# A nanobody interface on 4a-hydroxytetrahydrobiopterin dehydratase

A helical histidine, contacted by both CDR1 and CDR2 of the starting nanobody, marked the site on the target, 4a-hydroxytetrahydrobiopterin dehydratase from Blepharisma stoltei. Every structure and binding effect described here came from computation, not experiment.

Target sequence: MQINQYGLSIIKMLRKFASQVSLNQLKELKSLLPSWSVSHDSSELRKTFYFNNSQEAWDFVETVGKIAAKNQCPPAWSLSHNSVAIKFPPESKQELTNGQVWLASFMDKAGAHIKQDESMAD

Starting nanobody: QVQLVESGGGLVQAGGSLRLSCAASGRTSRVFTMGWFRQAPGKEREIVGAIDWIYETTYYADSVRGRVTISRDYAQNTVYLQMNSLKPEDTAVYYCAASSLLLFPDDIRLEDYDYWGQGTQVTVSS

Co-folded model of the target and the binder:
């Protein structure tokens, strides 16, 4: 079944955002997020996104930032020229939430979407 | 930066079908959600439905649920609104709109859409 079928409510998604990652998911984080660095104890996720120019990096931060703010799920992040470094959870000793894992997966898709238009004229 | 052009409107008898198209061009990497809206004479513009470009999640207003389908053509950066079982109350100007936000179904606000087409007229006669 496709995720995001008709009638899937935002309330169901918000409940997933708040819940803690299960022990089984912790063991499989690298498989779930293969492009992310997972700390030894599976407590942290890190990735740096590289963009073709600074505008793409800013578009990424804007899009992701609005979703993170709306869902109260901010990463720790930094923007440097054409790169955006991401860390979850944002503070040490916090536990990963399902929302943070979802947002990491979304970041992968948003980054790919943003980068695929580089060859097309406006 | 993003241009939207609707097509496919026209005159149709009640019970008929139409497919509207919205071609997006320009900086489409900024587009994360596409929406279809309509405005009947003397009424406020209202959502018909929307689709996100990441997960292809669709939303339909209750007034059209079961009668419309939104789909996407990846190769042409085009979104379609297939309307079936049309009623005279579906008569309106239909607008395509695009947002730089990934919008969820219960976040349907006109101000969240950054780019708008000029609209296409749909007239449903009885």
């Amino acid at each position: 079944m496709q995720i995001n079928q008709y009638g899937l409510s935002i309330i169901k998604m918000l409940r997933k955002f708040a819940s803690q990652v299960s022990l089984n998911q912790l063991k499989e984080l690298k498989s779930l997020l293969p492009s992310w660095s997972v700390s030894h104890d599976s407590s942290e996720l890190r990735k740096t996104f590289y963009f073709n120019n600074s505008q793409e990096a800013w578009d990424f931060v804007e899009t992701v930032g609005k979703i993170a703010a709306k869902n109260q799920c901010p990463p720790a992040w930094s923007l440097s020229h054409n790169s955006v470094a991401i860390k979850f959870p944002p503070e040490s000793k916090q536990e990963l939430t399902n929302g943070q894992v979802w947002l990491a997966s979304f970041m992968d898709k948003a980054g790919a979407h943003i980068k695929q238009d580089e060859s097309m004229a406006d | 930066q993003v241009q939207l052009v609707e097509s496919g409107g026209g005159l149709v008898q009640a019970g008929g079908s139409l497919r509207l198209s919205c071609a997006a061009s320009g900086r489409t990497s900024r587009v994360f959600t596409m929406g279809w809206f309509r405005q009947a004479p003397g009424k406020e513009r209202e959502i018909v439905g929307a689709i996100d470009w990441i997960y292809e999640t669709t939303y339909y207003a209750d007034s059209v649920r079961g009668r419309v389908t939104i789909s996407r053509d990846y190769a042409q950066n085009t979104v379609y609104l297939q309307m079936n079982s049309l009623k005279p109350e579906d008569t309106a100007v239909y607008y395509c709109a695009a947002s730089s936000l990934l919008l969820f179904p219960d976040d349907i606000r006109l101000e969240d859409y950054d780019y708008w087409g000029q609209g296409t007229q749909v007239t449903v006669s009885s």

Numbering ran sequentially along each chain, without an antibody scheme. Each trial applied swaps to the reference, the best design so far, and they were carried forward only if the variant replaced it.

## The CDR1 and CDR2 edges

In trial 1, binder tyrosine 55 was changed to tryptophan, and predicted binding was greatly impaired. Tyr55 had rested against target Phe106 and Lys109, whereas the variant could not be placed reliably. The larger ring may not have fitted there.

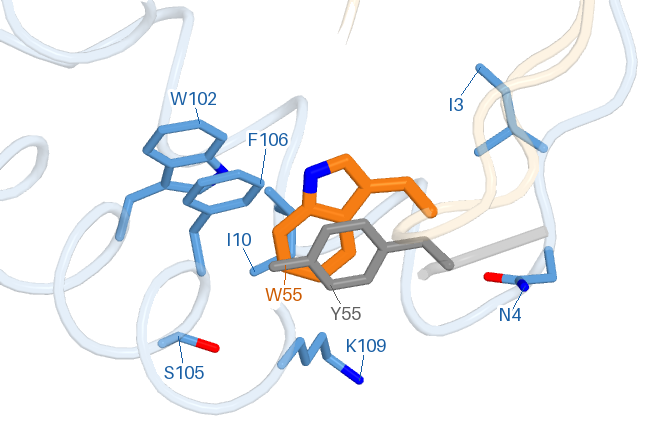
Tyrosine 55 to tryptophan near target Phe106 and Lys109, with the old side chain gray, the new orange and target residues blue. These views use one predicted model apiece and draw its polar contacts as dashes; the description keeps to bonds found in a majority of the models.

Predicted affinity fell sharply in trial 2, following binder arginine 27 to phenylalanine. Arg27 had lain against target Gln55 and formed a salt bridge with Asp59. No dependable complex emerged, plausibly because a neutral ring could not replace that charge pair.

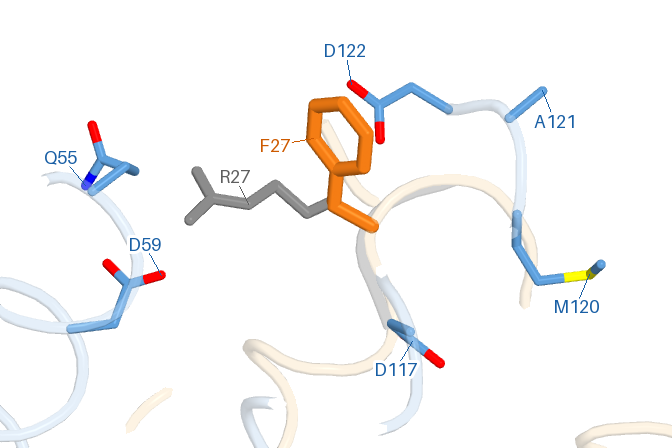
Arginine 27 to phenylalanine, overlaid on the earlier pose, near target Gln55 and Asp59.

## CDR3 and CDR1 along the helices

After trial 3 swapped binder serine 100 to arginine, proline 105 to valine and aspartate 106 to alanine, modelled binding was much weaker. Ser100 had grazed target Thr63, Asp106 had met target Ile10, and Pro105 had lacked a steady partner. The variant's placement was uncertain, and no single swap could be blamed.

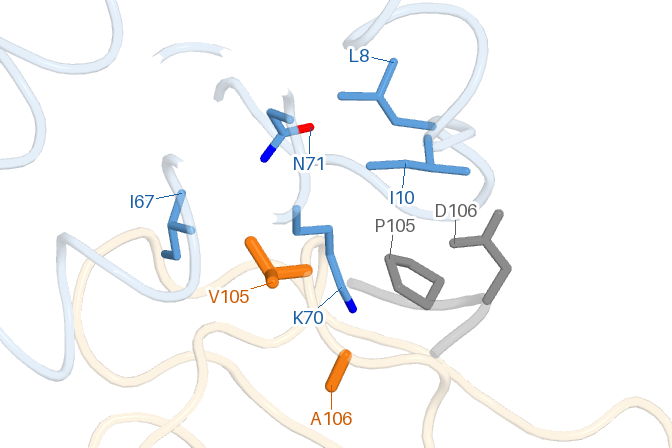
Proline 105 to valine and aspartate 106 to alanine, overlaid on the earlier pose, near target Ile10 and Lys70.

Trial 4 changed binder serine 29 to arginine and leucine 101 to serine. The outcome was a predicted improvement and a new reference. Arg29 traded backbone hydrogen bonds with target His113 and Asp117 for a salt bridge to target Glu56, while Ser101 kept little of leucine's contact with target Lys66. The pose shifted, and binder Ser100 gained a hydrogen bond to that lysine. Charge pairing may have helped, though neither swap was tested alone.

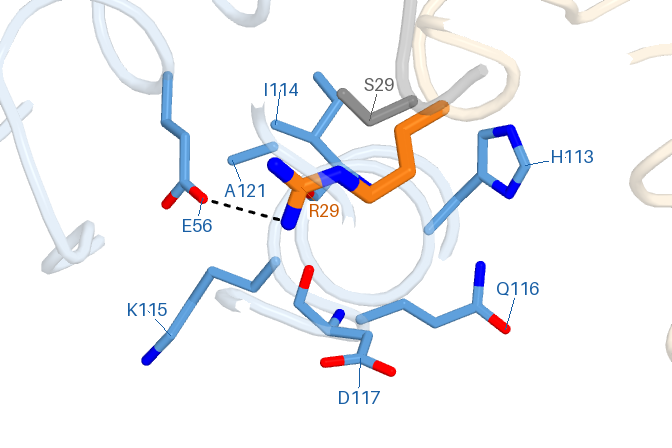
Serine 29 to arginine near target Glu56, Ile114 and Gln116.

## The rim near target Tyr6

The trial 5 variant, binder tyrosine 113 to phenylalanine, was the stronger predicted binder and became the reference. Neither ring contacted the target steadily, so the effect was presumably indirect. A shift in pose brought binder Thr57 against target Tyr6 and binder Ser101 against target Lys66.

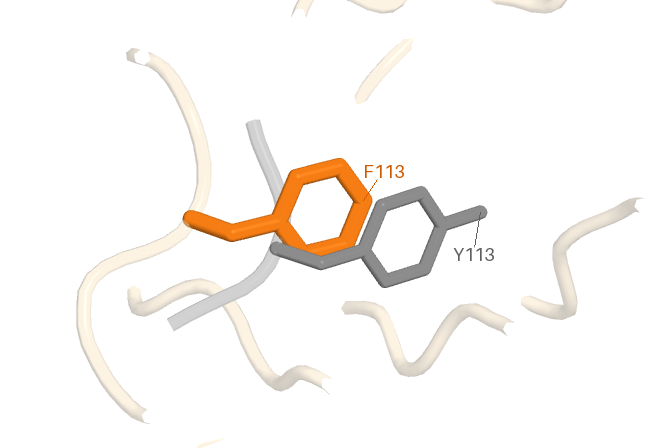
Binder tyrosine 113 to phenylalanine, with no target residue close enough to draw.

When trial 6 swapped binder threonine 57 to valine, computed binding stayed about flat, and the reference stood. Thr57 had leaned on target Asn4 and Tyr6, while valine only brushed Gln5, suggesting that this packing mattered little.

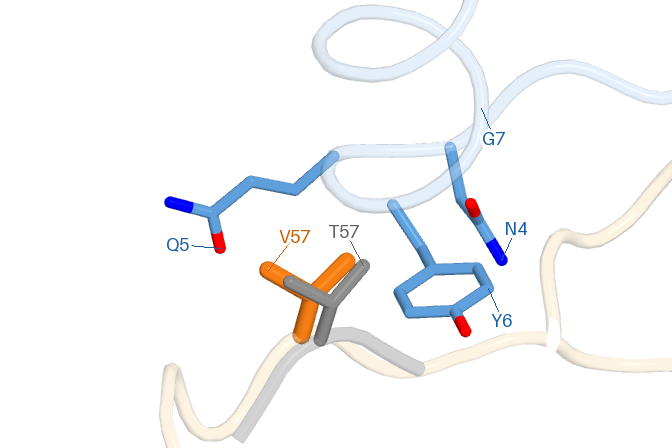
Threonine 57 to valine near target Asn4, Gln5 and Tyr6.

## The face around target Phe106 and His113

In trial 7, binder phenylalanine 32 was changed to histidine, severely impairing predicted binding. Phe32 had nestled among target Thr63, Phe106, Ala110, His113 and Ile114. The variant had no trustworthy pose, and its smaller, polar ring probably suited this largely nonpolar patch poorly.

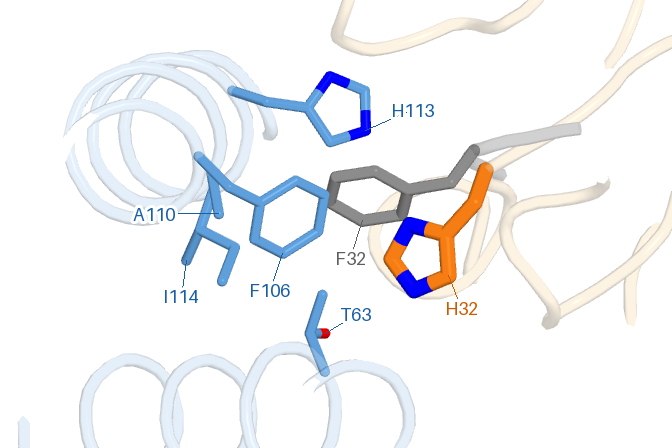
Phenylalanine 32 to histidine near target Phe106, Ala110 and Ile114.

Expected affinity dropped steeply in trial 8, following binder phenylalanine 32 to leucine, serine 100 to arginine and leucine 102 to valine. Besides altering the Phe32 contact, these replaced a serine hydrogen-bonded to target Thr63 and Lys66 and shortened a leucine touching target Ile67, Trp102 and Phe106. No reliable model emerged, and the effects could not be separated.

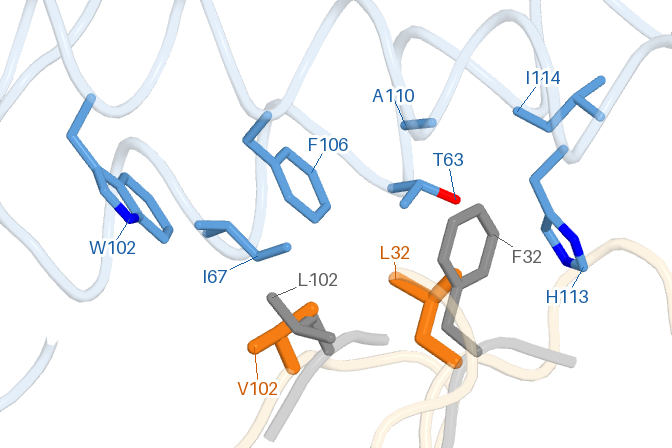
Phenylalanine 32 to leucine and leucine 102 to valine near target Thr63, Ile67 and Phe106.

After trial 9 swapped binder tyrosine 55 to aspartate, threonine 57 to glutamate and aspartate 112 to glutamine, predicted binding was far weaker. Tyr55 had covered target Tyr6, Phe106 and Lys109, Thr57 had also met Tyr6, and Asp112 had skimmed target Lys70. Charges beside aromatic surface may have been costly, but the pose was too uncertain to tell.

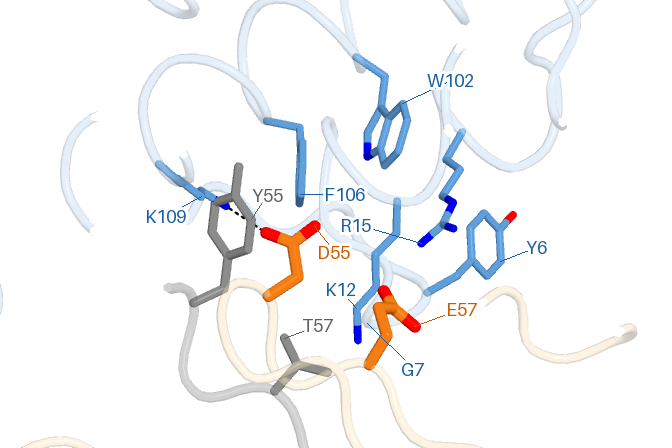
Tyrosine 55 to aspartate and threonine 57 to glutamate near target Tyr6, Phe106 and Lys109.

Trial 10 changed binder tryptophan 53 to leucine, leucine 102 to phenylalanine and aspartate 112 to glutamate. Computed binding improved, and all three were kept. Leu53 gained contact with target His113, Phe102 lay against target Ile67 and Phe106, and Glu112 had no lasting partner. Better nonpolar packing may have outweighed the hydrogen bonds that binder Ser100 lost.

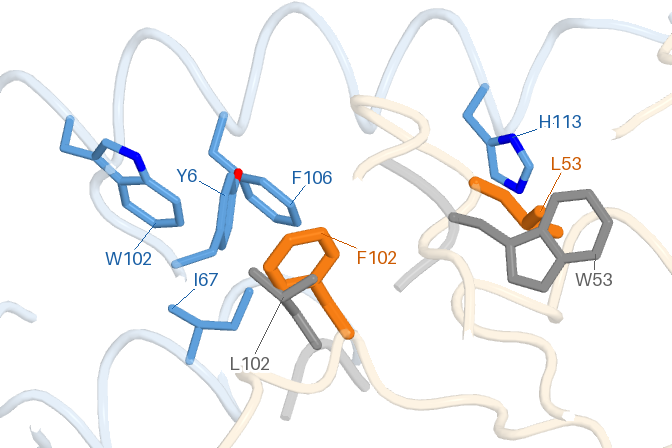
Leucine 102 to phenylalanine and tryptophan 53 to leucine near target Ile67, Phe106 and His113.

The trial 11 variant, binder phenylalanine 32 to histidine with tyrosine 55 to glutamate, was by far the weaker predicted binder. It could not be positioned with confidence. Both swaps put more polar groups where rings had packed against the target, echoing trials 7 and 9.

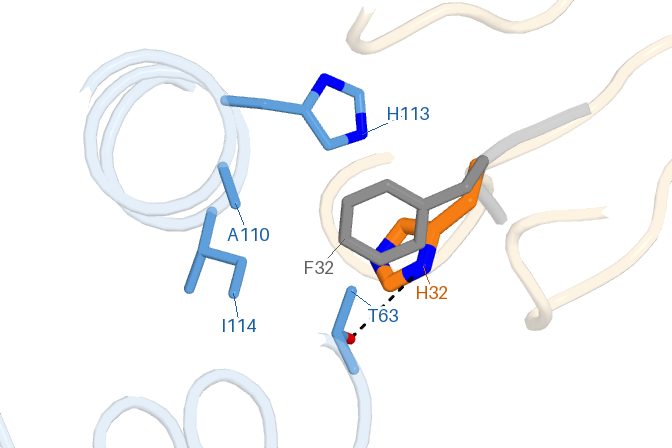
Phenylalanine 32 to histidine near target Thr63, Ala110 and His113.

## The outer CDR2 and CDR1 positions

When trial 12 swapped binder glutamate 56 to aspartate, modelled binding held roughly level, and the swap was not kept. Neither acid made a persistent target contact.

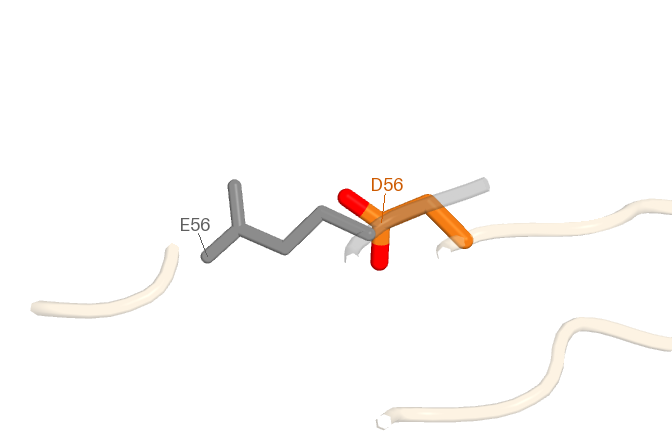
Binder glutamate 56 to aspartate, with no target residue close enough to draw.

In trial 13, binder arginine 29 was changed to tyrosine, and predicted binding was impaired. Tyrosine still touched target Ile114 and made a backbone hydrogen bond to His113, but the salt bridge to target Glu56 vanished, as did that between binder Arg27 and target Asp59. The acidic edge seemed to prefer a positive charge.

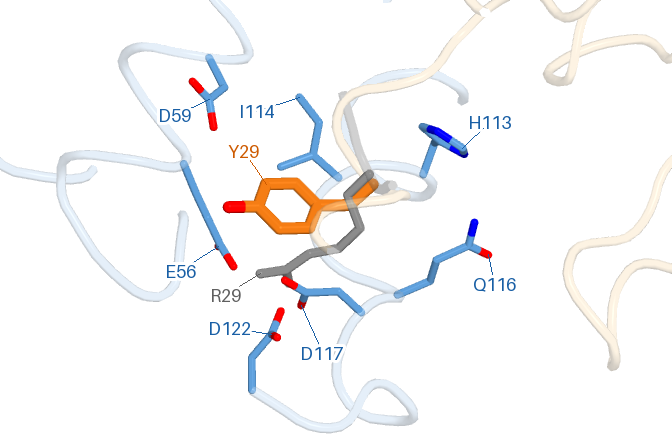
Arginine 29 to tyrosine near target Glu56, Asp59 and Ile114.

## CDR3 near target Ile10, and the CDR1 contacts

Predicted affinity increased in trial 14, following binder threonine 57 to glutamine, serine 100 to leucine and aspartate 106 to tyrosine, making this the reference. Asp106 had hydrogen-bonded to the backbone of target Ile10; Tyr106 spread over target Ile10, Met13 and Lys70 and hydrogen-bonded to Asn71. Gln57 and Leu100 made little or no contact. The pose shifted, and binder Asp107 lost its salt bridge to Lys70. The added packing plausibly helped, though no swap was isolated.

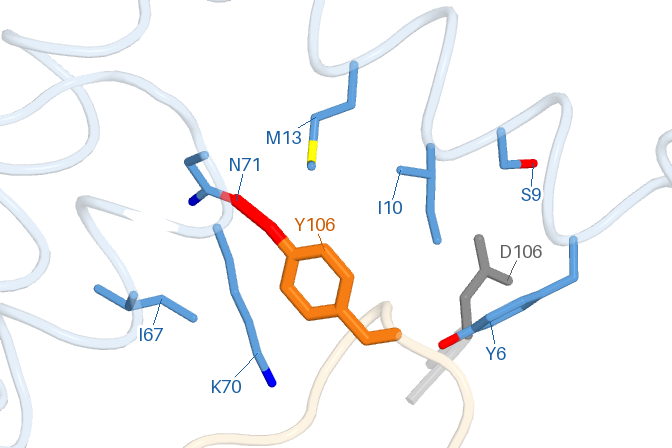
Aspartate 106 to tyrosine near target Ile10, Met13, Lys70 and Asn71.

After trial 15 swapped binder valine 31 to arginine and phenylalanine 32 to leucine, computed binding was much weaker. In a shifted pose, Arg31 retained the backbone hydrogen bond to target His113, but Leu32 reached only target Thr63, losing Ala110, His113 and Ile114. Lost ring coverage was a likely cause, although arginine may have contributed.

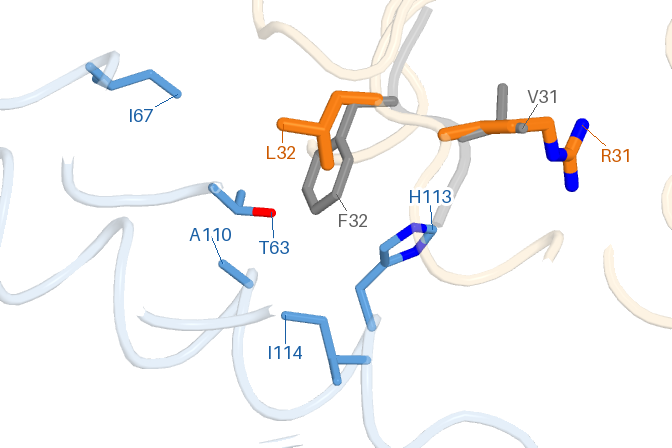
Phenylalanine 32 to leucine and valine 31 to arginine near target Thr63, His113 and Ile114.

Trial 16 changed binder aspartate 107 to leucine. The outcome was a predicted improvement, and it was carried forward. Asp107 had been left without a steady partner, whereas leucine settled against target Gln5, and binder Phe32 regained target Phe106. Exchanging an unpaired charge for packing surface probably explained the gain.

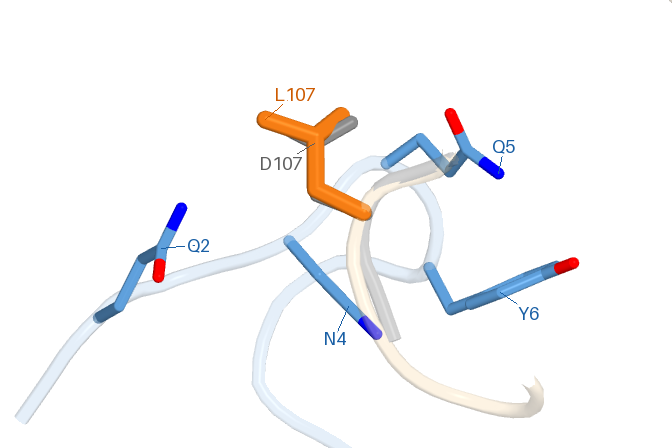
Aspartate 107 to leucine near target Asn4, Gln5 and Tyr6.

The trial 17 variant, binder arginine 29 to serine, arginine 30 to lysine and proline 105 to phenylalanine, was a far weaker predicted binder. Ser29 gave up packing with target Ile114 and Gln116. Lys30, though still positive, lost arginine's salt bridges to target Asp59 and Glu62 and its hydrogen bond to Thr63. Of proline's contacts with target Asn4, Tyr6, Ile10 and Met13, Phe105 kept only Met13. Any of these losses could have mattered.

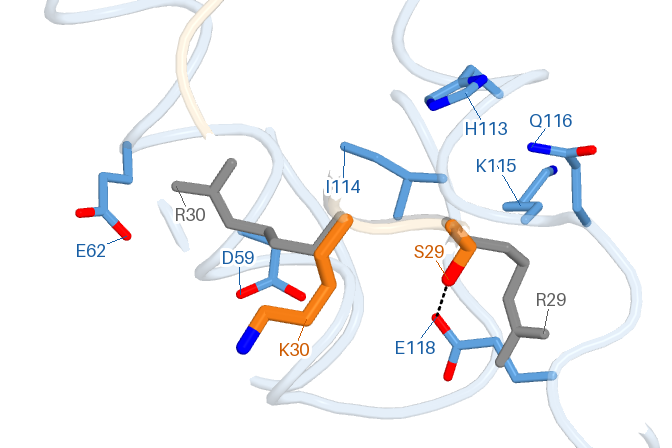
Arginine 29 to serine and arginine 30 to lysine near target Asp59, Glu62 and Ile114.

When trial 18 returned binder phenylalanine 102 to leucine, predicted binding went down sharply. Leucine still met target Ile67 and Phe106 and added Trp102, so local contacts did not explain the fall. The ring may have supported the loop, since binder Pro105 lost target Tyr6 and binder Tyr106 lost target Ile10 and Ile67.

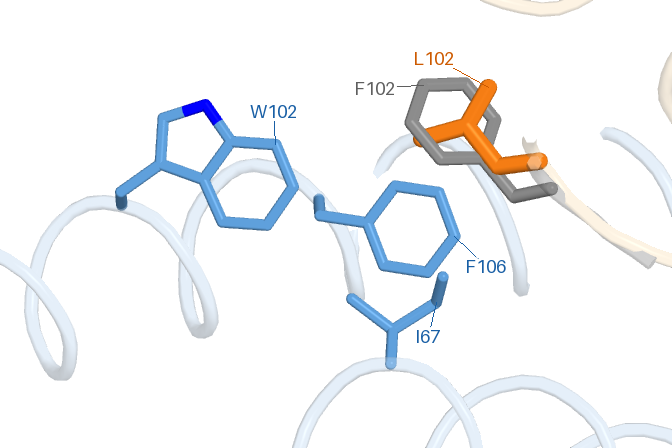
Phenylalanine 102 to leucine near target Ile67, Trp102 and Phe106.

## The whole interface

The trial 16 design was best overall, with a confidently modelled interface and far better predicted binding than the start. Its retained swaps gave it Arg29, Leu53, Gln57, Leu100, Ser101, Phe102, Tyr106, Leu107, Glu112 and Phe113.

Final nanobody: QVQLVESGGGLVQAGGSLRLSCAASGRTRRVFTMGWFRQAPGKEREIVGAIDLIYEQTYYADSVRGRVTISRDYAQNTVYLQMNSLKPEDTAVYYCAASLSFLFPYLIRLEEFDYWGQGTQVTVSS

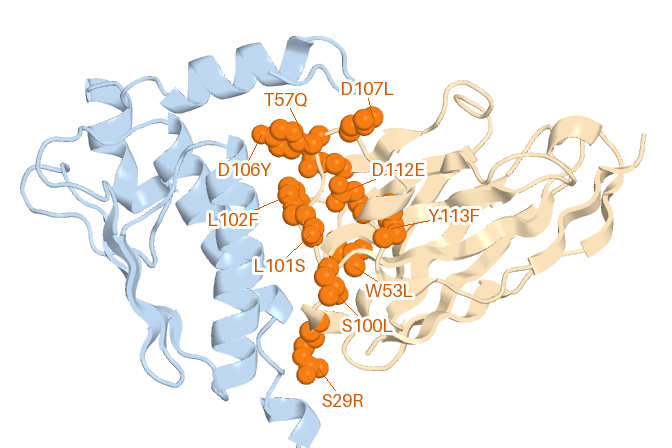
The final complex, with the target pale blue, the binder pale orange and side chains differing from the start as orange spheres.

The predictions favored aromatic binder residues on the helical face: Phe32 by target Ala110 and Ile114, Tyr55 by target Phe106 and Lys109, and Phe102 by target Ile67. Along the acidic edge they favored arginine at binder positions 27 and 29, and probably 30. Toward the target's N-terminus, they favored leucine over an unpaired aspartate at binder position 107. Binder Pro105 and Tyr106 packed broadly there too, though both were varied only in combination.

The swaps to avoid were histidine at binder position 32, tryptophan at 55, leucine at 102 and aromatic replacements for Arg27 or Arg29. Leucine at 32, acids at 55 and arginine at 100 were also suspect, on the evidence of combined swaps alone.